Mutating an antibody Fv against a Bacteroides T9SS sorting domain protein

The target was a T9SS type A sorting domain-containing protein from Bacteroides: MYLSPNPTKGYCCIEGTDSEKIRDVKIFNLSGKIEREFFSNKFDISNMEKGIYLVQVSTENTRCSLKLVKE

The starting Fv, with its heavy chain (HC) and light chain (LC) each numbered sequentially, was: VH: QVQLQESGPGLVKPSETLSLTCTVSGYSISGGALLGWIRQPPGKGLEWIGSIRSSGKTYYNPSLKTRVTISVDTSKNQFSLKLSSVTAADTAVYYCARGPDSPSPDDDDPNYLFSIWGQGTMVTVSS VL: QSALTQPPSASGSPGQSVTISCTGTSSNIGGNDYVSWYQQHPGKAPKLMIYEVSRRHSGVPDRFSGSKSGNTASLTVSGLQAEDEADYYCSSDTDDNTVVFGGGTKLTVL

Modelled complex:
């Protein structure tokens, strides 16, 4: 499971898993606050500040955390 | 953990304005989630009152639209409900709730779902 | 005012399956996939179970499933358990940018 593109200017897609199995996607800033929550494997964060974010992807059976770089 | 907590007077007199605040913790409401108010009269079903996004875009139930104002205060991480000219029919449990963000930054469509709810607060309209 | 019609009650024995219907129009259920289902136990806030017709929210058991055909959405609870006894509400977005709820169905486990 990985994010593409990463770094991103806004658009991002979760790859390497079946999108039908994704239950939610949470994007955290470095202070641990949730900035965004999506119910989709595709999302656009163009309006977010540049920086490093943690993307938590929950599926029916797993929870994965991925680093996302916003340019 | 994301939590929502309703606050405000539990008793409101007829013809006055019902005013509630929802305090959000664990999530920045400037992030773009849909923030909503839903009510439930005792022993009855759920009724959507309205919603707001951090952009300030509002969506109101047409049956309440002339009496409802929903606003957001991102500096306090709060959003609020004002319902004017209340009657006994406005007696209900009032919930604040939050739905997921739109996948597109240009997509300002209303959300049909609320994934996180407050515990609710009972508001009684009585003399 | 509800645009979505649910039966007021439903029942089943433990281990059986129960289906709750939610009937709308082509302007809501029939016209898009913005259909959700909520479970509410007495004295508690509603809990999101299903969204986008058939997608289970995180932590919802796979014995809960959703579908639609035409203007009717359905929630099926299989392998019925005592804790499934609750009120169930369907919800949909309309083409008027509003959210509507069904009238609710009280599910009793016998």
């Amino acid at each position: 499971m990985y994010l593409s593109p990463n770094p991103t200017k806004g658009y991002c897609c979760i790859e390497g898993t079946d999108s039908e199995k994704i239950r939610d996607v949470k994007i955290f800033n470095l202070s641990g606050k949730i900035e965004r929550e999506f119910f989709s494997n595709k999302f656009d964060i163009s309006n977010m500040e540049k920086g490093i974010y943690l993307v938590q992807v929950s599926t029916e059976n797993t929870r994965c955390s991925l680093k996302l770089v916003k340019e | 953990q994301v939590q929502l907590q309703e606050s405000g007077p539990g008793l409101v007199k007829p013809s006055e304005t019902l005013s509630l605040t929802c305090t959000v913790s664990g999530y920045s409401i400037s992030g773009g989630a849909l923030l909503g108010w839903i009510r439930q009269p005792p022993g009855k079903g759920l009724e959507w009152i309205g919603s707001i996004r951090s952009s300030g875009k509002t969506y109101y139930n047409p049956s309440l639209k002339t009496r409802v104002t929903i606003s957001v205060d991102t500096s306090k991480n709060q959003f609020s409900l004002k319902l004017s000219s209340v009657t006994a029919a406005d007696t209900a449990v009032y919930y604040c709730a939050r739905g997921p963000d739109s996948p597109s930054p240009d997509d300002d469509d209303p959300n049909y779902l609320f994934s996180i709810w407050g515990q609710g607060t009972m508001v009684t309209v009585s003399s | 005012q509800s645009a979505l019609t649910q039966p007021p009650s439903a029942s089943g024995s433990p281990g059986q399956s129960v289906t709750i219907s939610c009937t709308g129009t082509s302007s809501n259920i029939g016209g898009n996939d913005y259909v959700s289902w909520y479970q509410q136990h007495p004295g508690k806030a509603p809990k999101l179970m299903i969204y986008e017709v058939s997608r289970r929210h995180s932590g919802v058991p796979d014995r809960f499933s959703g579908s639609k055909s035409g203007n009717t959405a359905s929630l099926t609870v299989s392998g019925l358990q005592a804790e499934d006894e609750a009120d169930y509400y369907c919800s949909s977005d309309t083409d008027d940018n509003t959210v509507v709820f069904g009238g609710g169905t009280k599910l009793t486990v016998l």

All structures and outcomes came from computation rather than laboratory measurement.

The first mutant, HC G26W+R98P, was a far poorer predicted binder than the starting Fv, which remained the running best. HC G26 had grazed target K33 and I34, while HC R98 had formed a salt bridge with target E37. The mutant could not be placed reliably on the target. Lost charge, a proline-strained backbone or tryptophan's bulk could each have contributed.

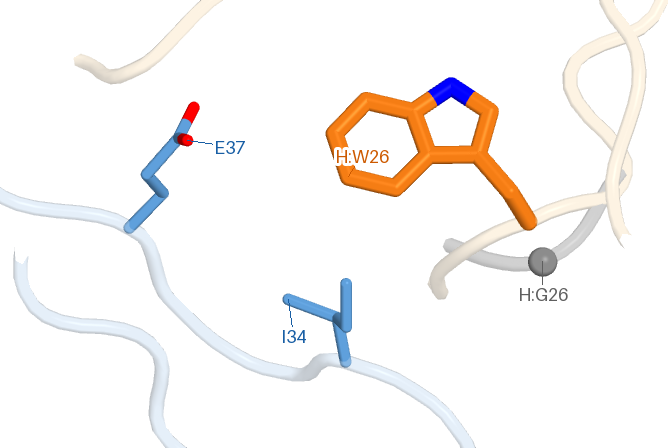
HC G26W laid onto the earlier pose near target I34 and E37, with the old side chain gray, the new one orange and target residues blue. In every panel, a dashed line is a polar contact in that particular model; the text counts only contacts that most of the models share.

HC P103N + LC Y51T was also predicted to diminish binding sharply and was dropped. HC P103 had rested against target S40 and shared a backbone hydrogen bond with target D44. LC Y51 had packed against target F39 and hydrogen-bonded to the backbone of target R23. No dependable model of this complex emerged, so a floppier loop and the loss of an aromatic ring were only possible explanations.

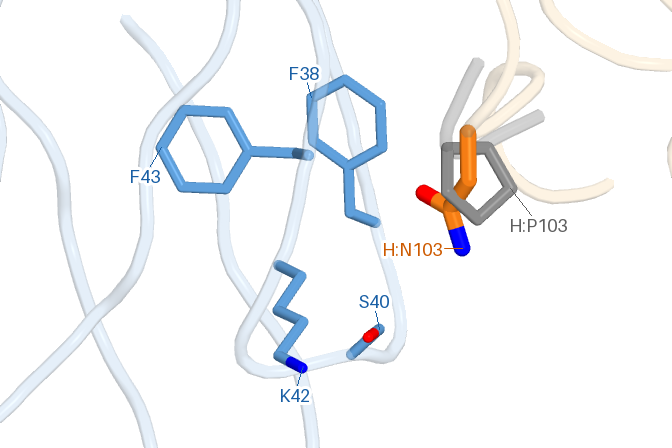
HC P103N with target F38, S40, K42 and F43.

Predicted affinity increased with HC P105L, which became the running best. Like the proline, the leucine in CDR-H3 lay against target D44, and elsewhere HC S28 gained contact with target E35. The longer, more flexible side chain may have fitted this surface more closely.

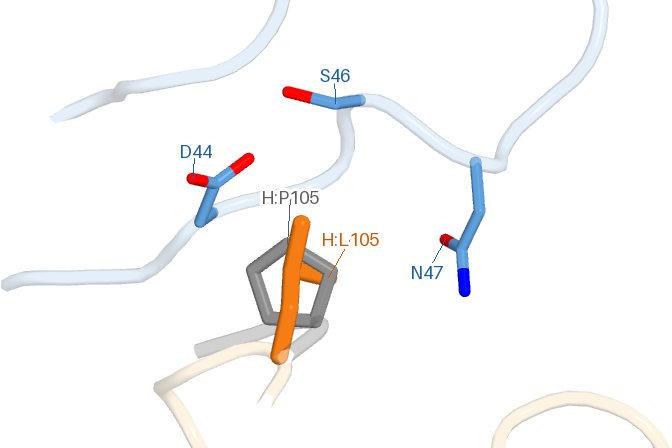
HC P105L with target D44, S46 and N47.

Adding HC S102P + LC D93G was expected to enhance affinity, and both were carried forward. HC residue 102 only brushed target F38 before and after, and LC residue 93 had no lasting target contact. Elsewhere, LC R55 escaped the like charge of target R23 and hydrogen-bonded to the backbone of target I22. A backbone hydrogen bond to target R23 passed from LC R56 to LC V60, although LC D62 sat near the like-charged target E60. Any benefit was probably indirect, through loop shape.

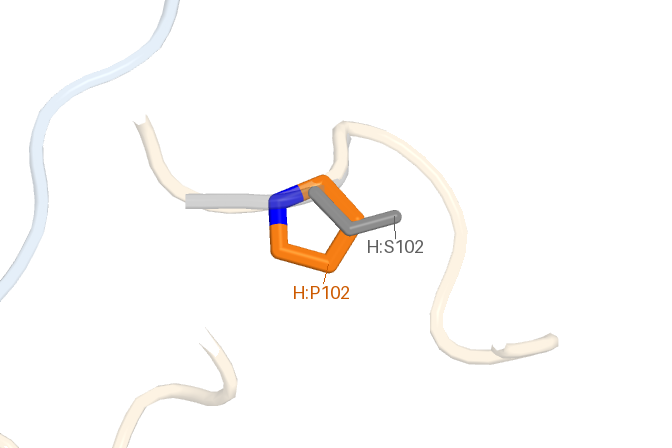
HC S102P, with no target residue close enough to draw.

With HC L105S, predicted affinity decreased, so the leucine stayed. In the running best it lay across target D44 and S46, whereas serine scarcely reached D44. The hydrogen bond to target R23 also moved back from LC V60 to LC R56. Leucine's advantage over both proline and serine suggested that this position rewarded nonpolar reach.

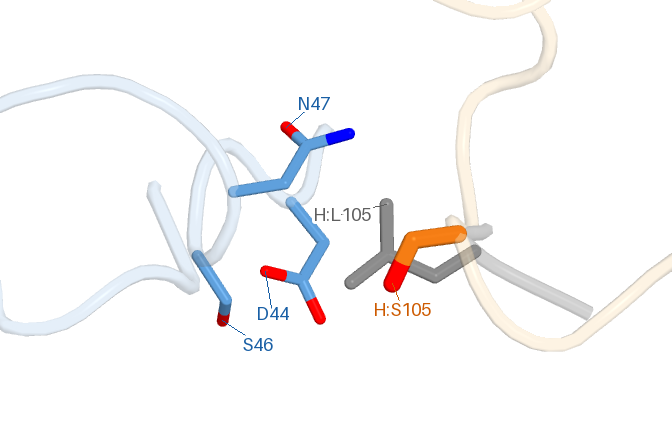
HC L105S with target D44, S46 and N47.

LC Y51H+H57P was a better predicted binder and took over as the running best. Histidine at framework position 51 kept a ring against target F39, as tyrosine had. In CDR-L2, LC H57 had also pressed on F39, but the proline only skimmed it and target R23. These contacts did not explain the gain, though proline may have steadied the loop.

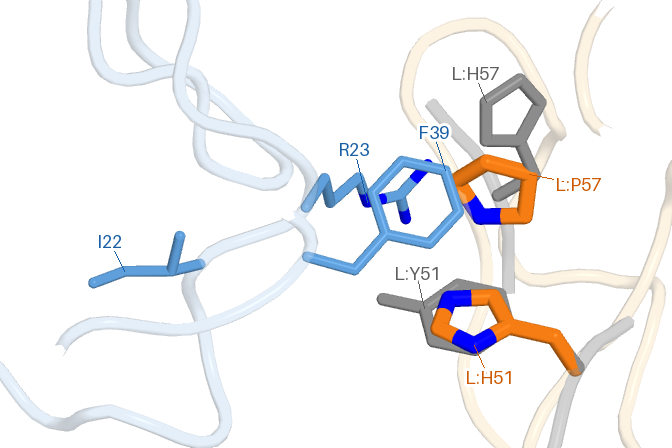
LC Y51H+H57P with target I22, R23 and F39.

HC S30L left predicted affinity essentially unchanged and was not kept. Serine and leucine alike made only glancing contact with target R36 and N47, although HC Y27 gained packing against R36. This CDR-H1 position seemed too peripheral for extra nonpolar surface to help.

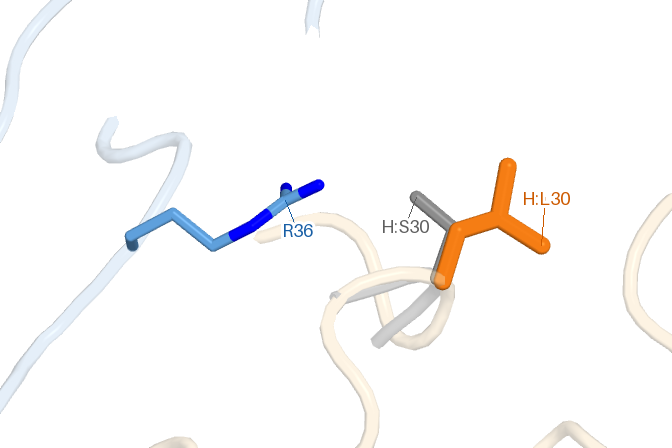
HC S30L with target R36.

HC R98S+P102L was expected to reduce affinity greatly and was discarded. Serine gave up the salt bridge from HC R98 to target E37, while leucine stayed at the fringe of target F38 and grazed R36. A salt bridge gained between HC D101 and target R36 did not compensate. Either the missing arginine or the loss of proline's stiffness in CDR-H3 could have been responsible.

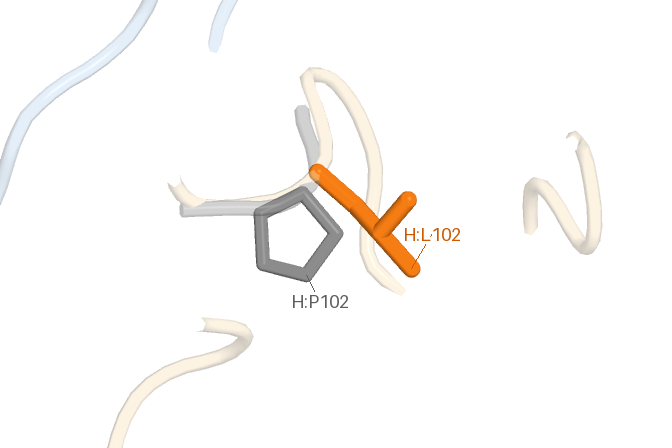
HC P102L, with no target residue close enough to draw.

HC L34F+S55D was predicted to bind about as well as the running best, which was retained. Neither position, in CDR-H1 and CDR-H2 respectively, engaged the target steadily before or after, so the added ring and charge apparently found no partner. HC D101 lost its packing against target E37 at no evident cost.

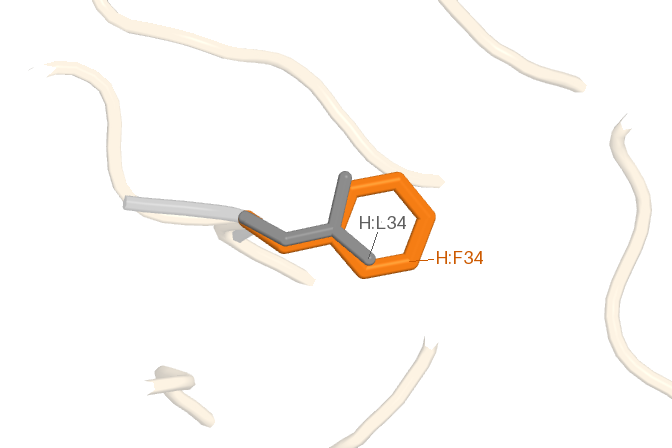
HC L34F, with no target residue close enough to draw.

HC S115I + LC R55N was a poorer predicted binder and was set aside. Isoleucine kept serine's contact with target F39 and added E37. Asparagine hydrogen-bonded to target K21, where the arginine had by then only skirted S19, E20 and I22. However, HC P100 lost its packing against target F38. The branched isoleucine may have nudged CDR-H3 aside, costing more than the new contacts supplied.

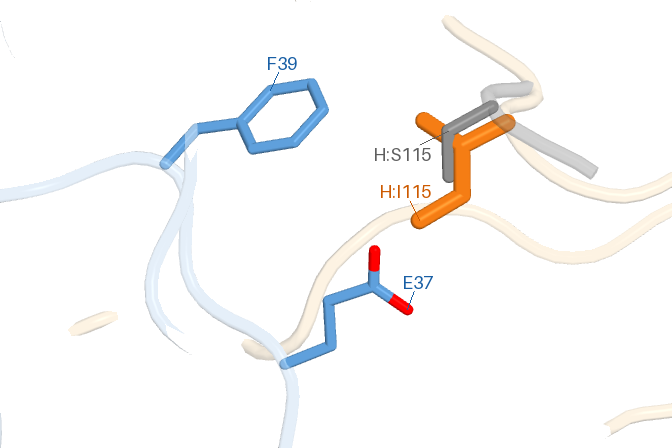
HC S115I with target E37 and F39.

HC G26V+D109S + LC R56W was predicted to boost binding and became the running best. Where glycine had hardly met the target, HC V26 nestled against target I34 and shared a backbone hydrogen bond with it. LC W56 replaced a positive charge beside target R23 with a ring lying against that arginine, a generally favorable pairing. HC residue 109 made no steady contact in either form. The two new interactions plausibly outweighed the packing lost between HC P100 and target F38 and between HC D101 and target E37, but no mutation was tested alone.

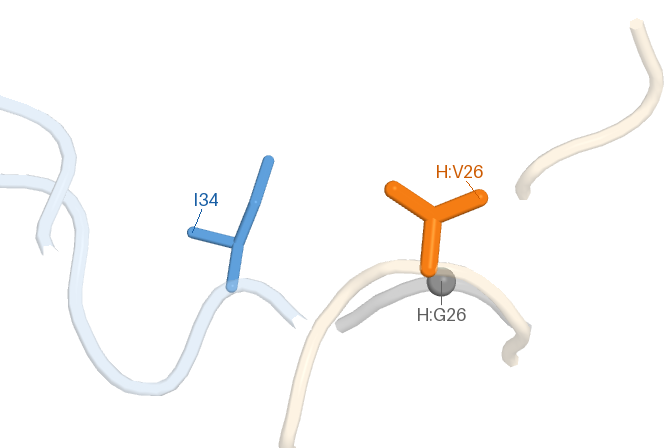
HC G26V with target I34.

Predicted affinity decreased steeply with HC S28W + LC W56D, and neither was kept. HC W28 still lay against target E35 and added a hydrogen bond to it, but HC positions 26 and 28 both lost their backbone hydrogen bonds with target I34. LC D56, despite its complementary charge, scarcely reached target R23. Backbone pairing and aromatic packing appeared more valuable than their replacements.

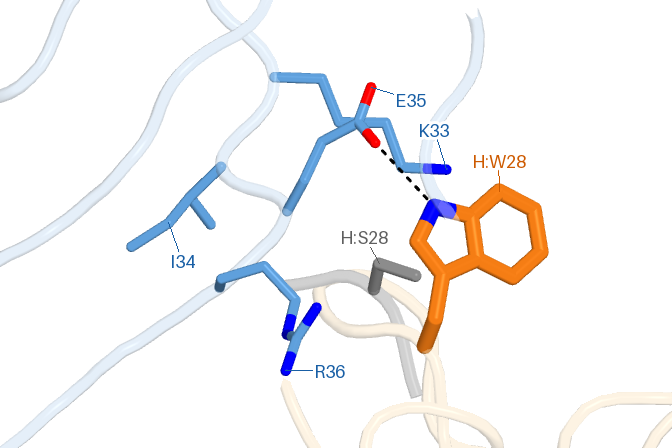
HC S28W with target K33, I34, E35 and R36.

HC P100R+P103L was a much poorer predicted binder, so both prolines stayed. Arginine preserved the contact with target F39, while leucine kept those with target S40 and D44 and added F38. HC Y27 also gained a hydrogen bond to target E37, and HC L105 reached target N47. The contacts therefore did not account for the decline, which may have reflected a less rigid CDR-H3.

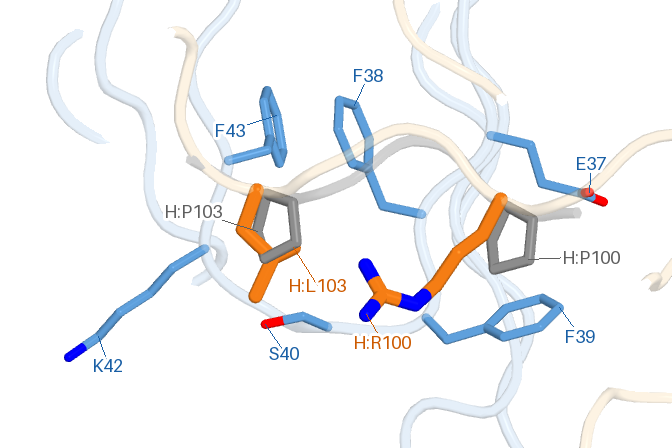
HC P100R+P103L with target E37, F38, F39, S40, K42 and F43.

HC S115G + LC P57D was predicted to diminish binding severely and was rejected. Both original residues lay against target F39 in the running best. Glycine lost that contact and aspartate kept only a trace of it. HC P103 also slipped off target S40, though LC S58 gained a hydrogen bond to target D24. Uncovering the phenylalanine and placing a charge beside it probably suited this nonpolar patch badly.

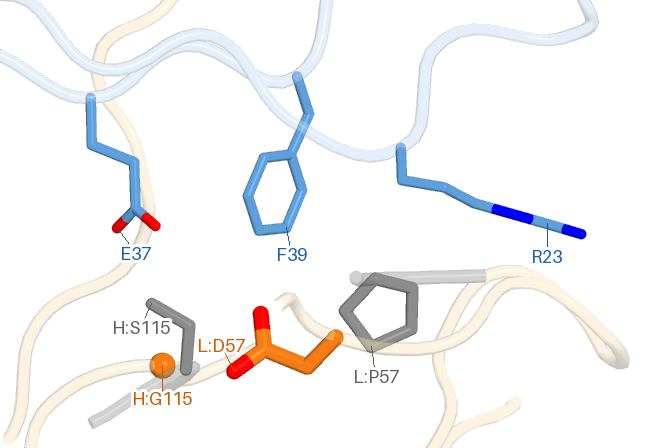
HC S115G + LC P57D with target R23, E37 and F39.

HC G31A was expected to reduce affinity, and the glycine was retained. Glycine had lightly touched target R36, and alanine did little more, brushing E35 as well. HC R98 even regained its salt bridge with target E37, which the running best had lacked. The contacts gave no clear reason for the loss, but CDR-H1 may have needed a backbone bend that glycine adopts more easily.

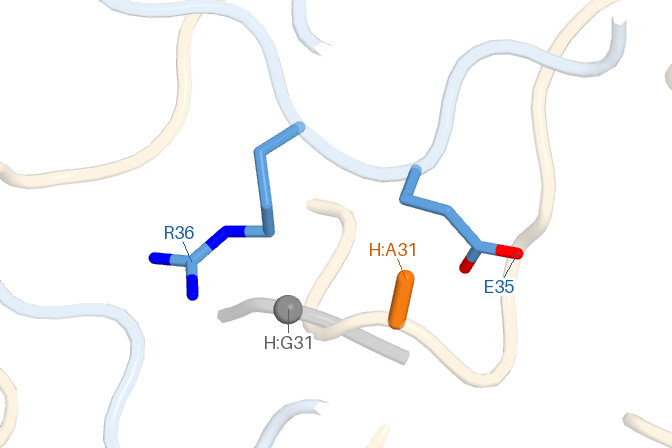
HC G31A with target E35 and R36.

The overall best design, a far better predicted binder than the start, had a confidently modelled interface and carried HC G26V+S102P+P105L+D109S and LC Y51H+R56W+H57P+D93G: VH: QVQLQESGPGLVKPSETLSLTCTVSVYSISGGALLGWIRQPPGKGLEWIGSIRSSGKTYYNPSLKTRVTISVDTSKNQFSLKLSSVTAADTAVYYCARGPDPPSLDDDSPNYLFSIWGQGTMVTVSS VL: QSALTQPPSASGSPGQSVTISCTGTSSNIGGNDYVSWYQQHPGKAPKLMIHEVSRWPSGVPDRFSGSKSGNTASLTVSGLQAEDEADYYCSSGTDDNTVVFGGGTKLTVL

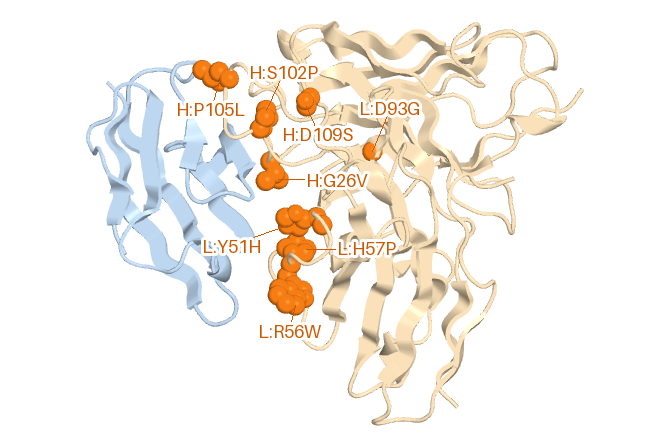
The whole final complex, with the target pale blue, the binder pale orange and side chains that differ from the start as orange spheres.

The predictions favored a binder that surrounded target F39 with rings and other largely uncharged side chains, supplied by HC P100, L113 and S115 and LC L48, H51 and P57. They also favored backbone hydrogen bonds along the target's strands, from HC V26 and S28 to target I34, HC D101 to target E37, and HC P103 to target D44. Leucine was preferred at HC 105, against target D44 and S46. Tryptophan at LC 56 appeared to suit target R23, though that evidence came only from combined mutations.

The computed results argued against enlarging HC G31. Less certainly, because the mutations came in pairs, they argued against tryptophan at HC 26 or 28, replacing HC R98 or the prolines at HC 100, 102 and 103, resizing HC S115, and putting an acidic side chain beside target F39. Extra contacts alone did not ensure higher predicted affinity.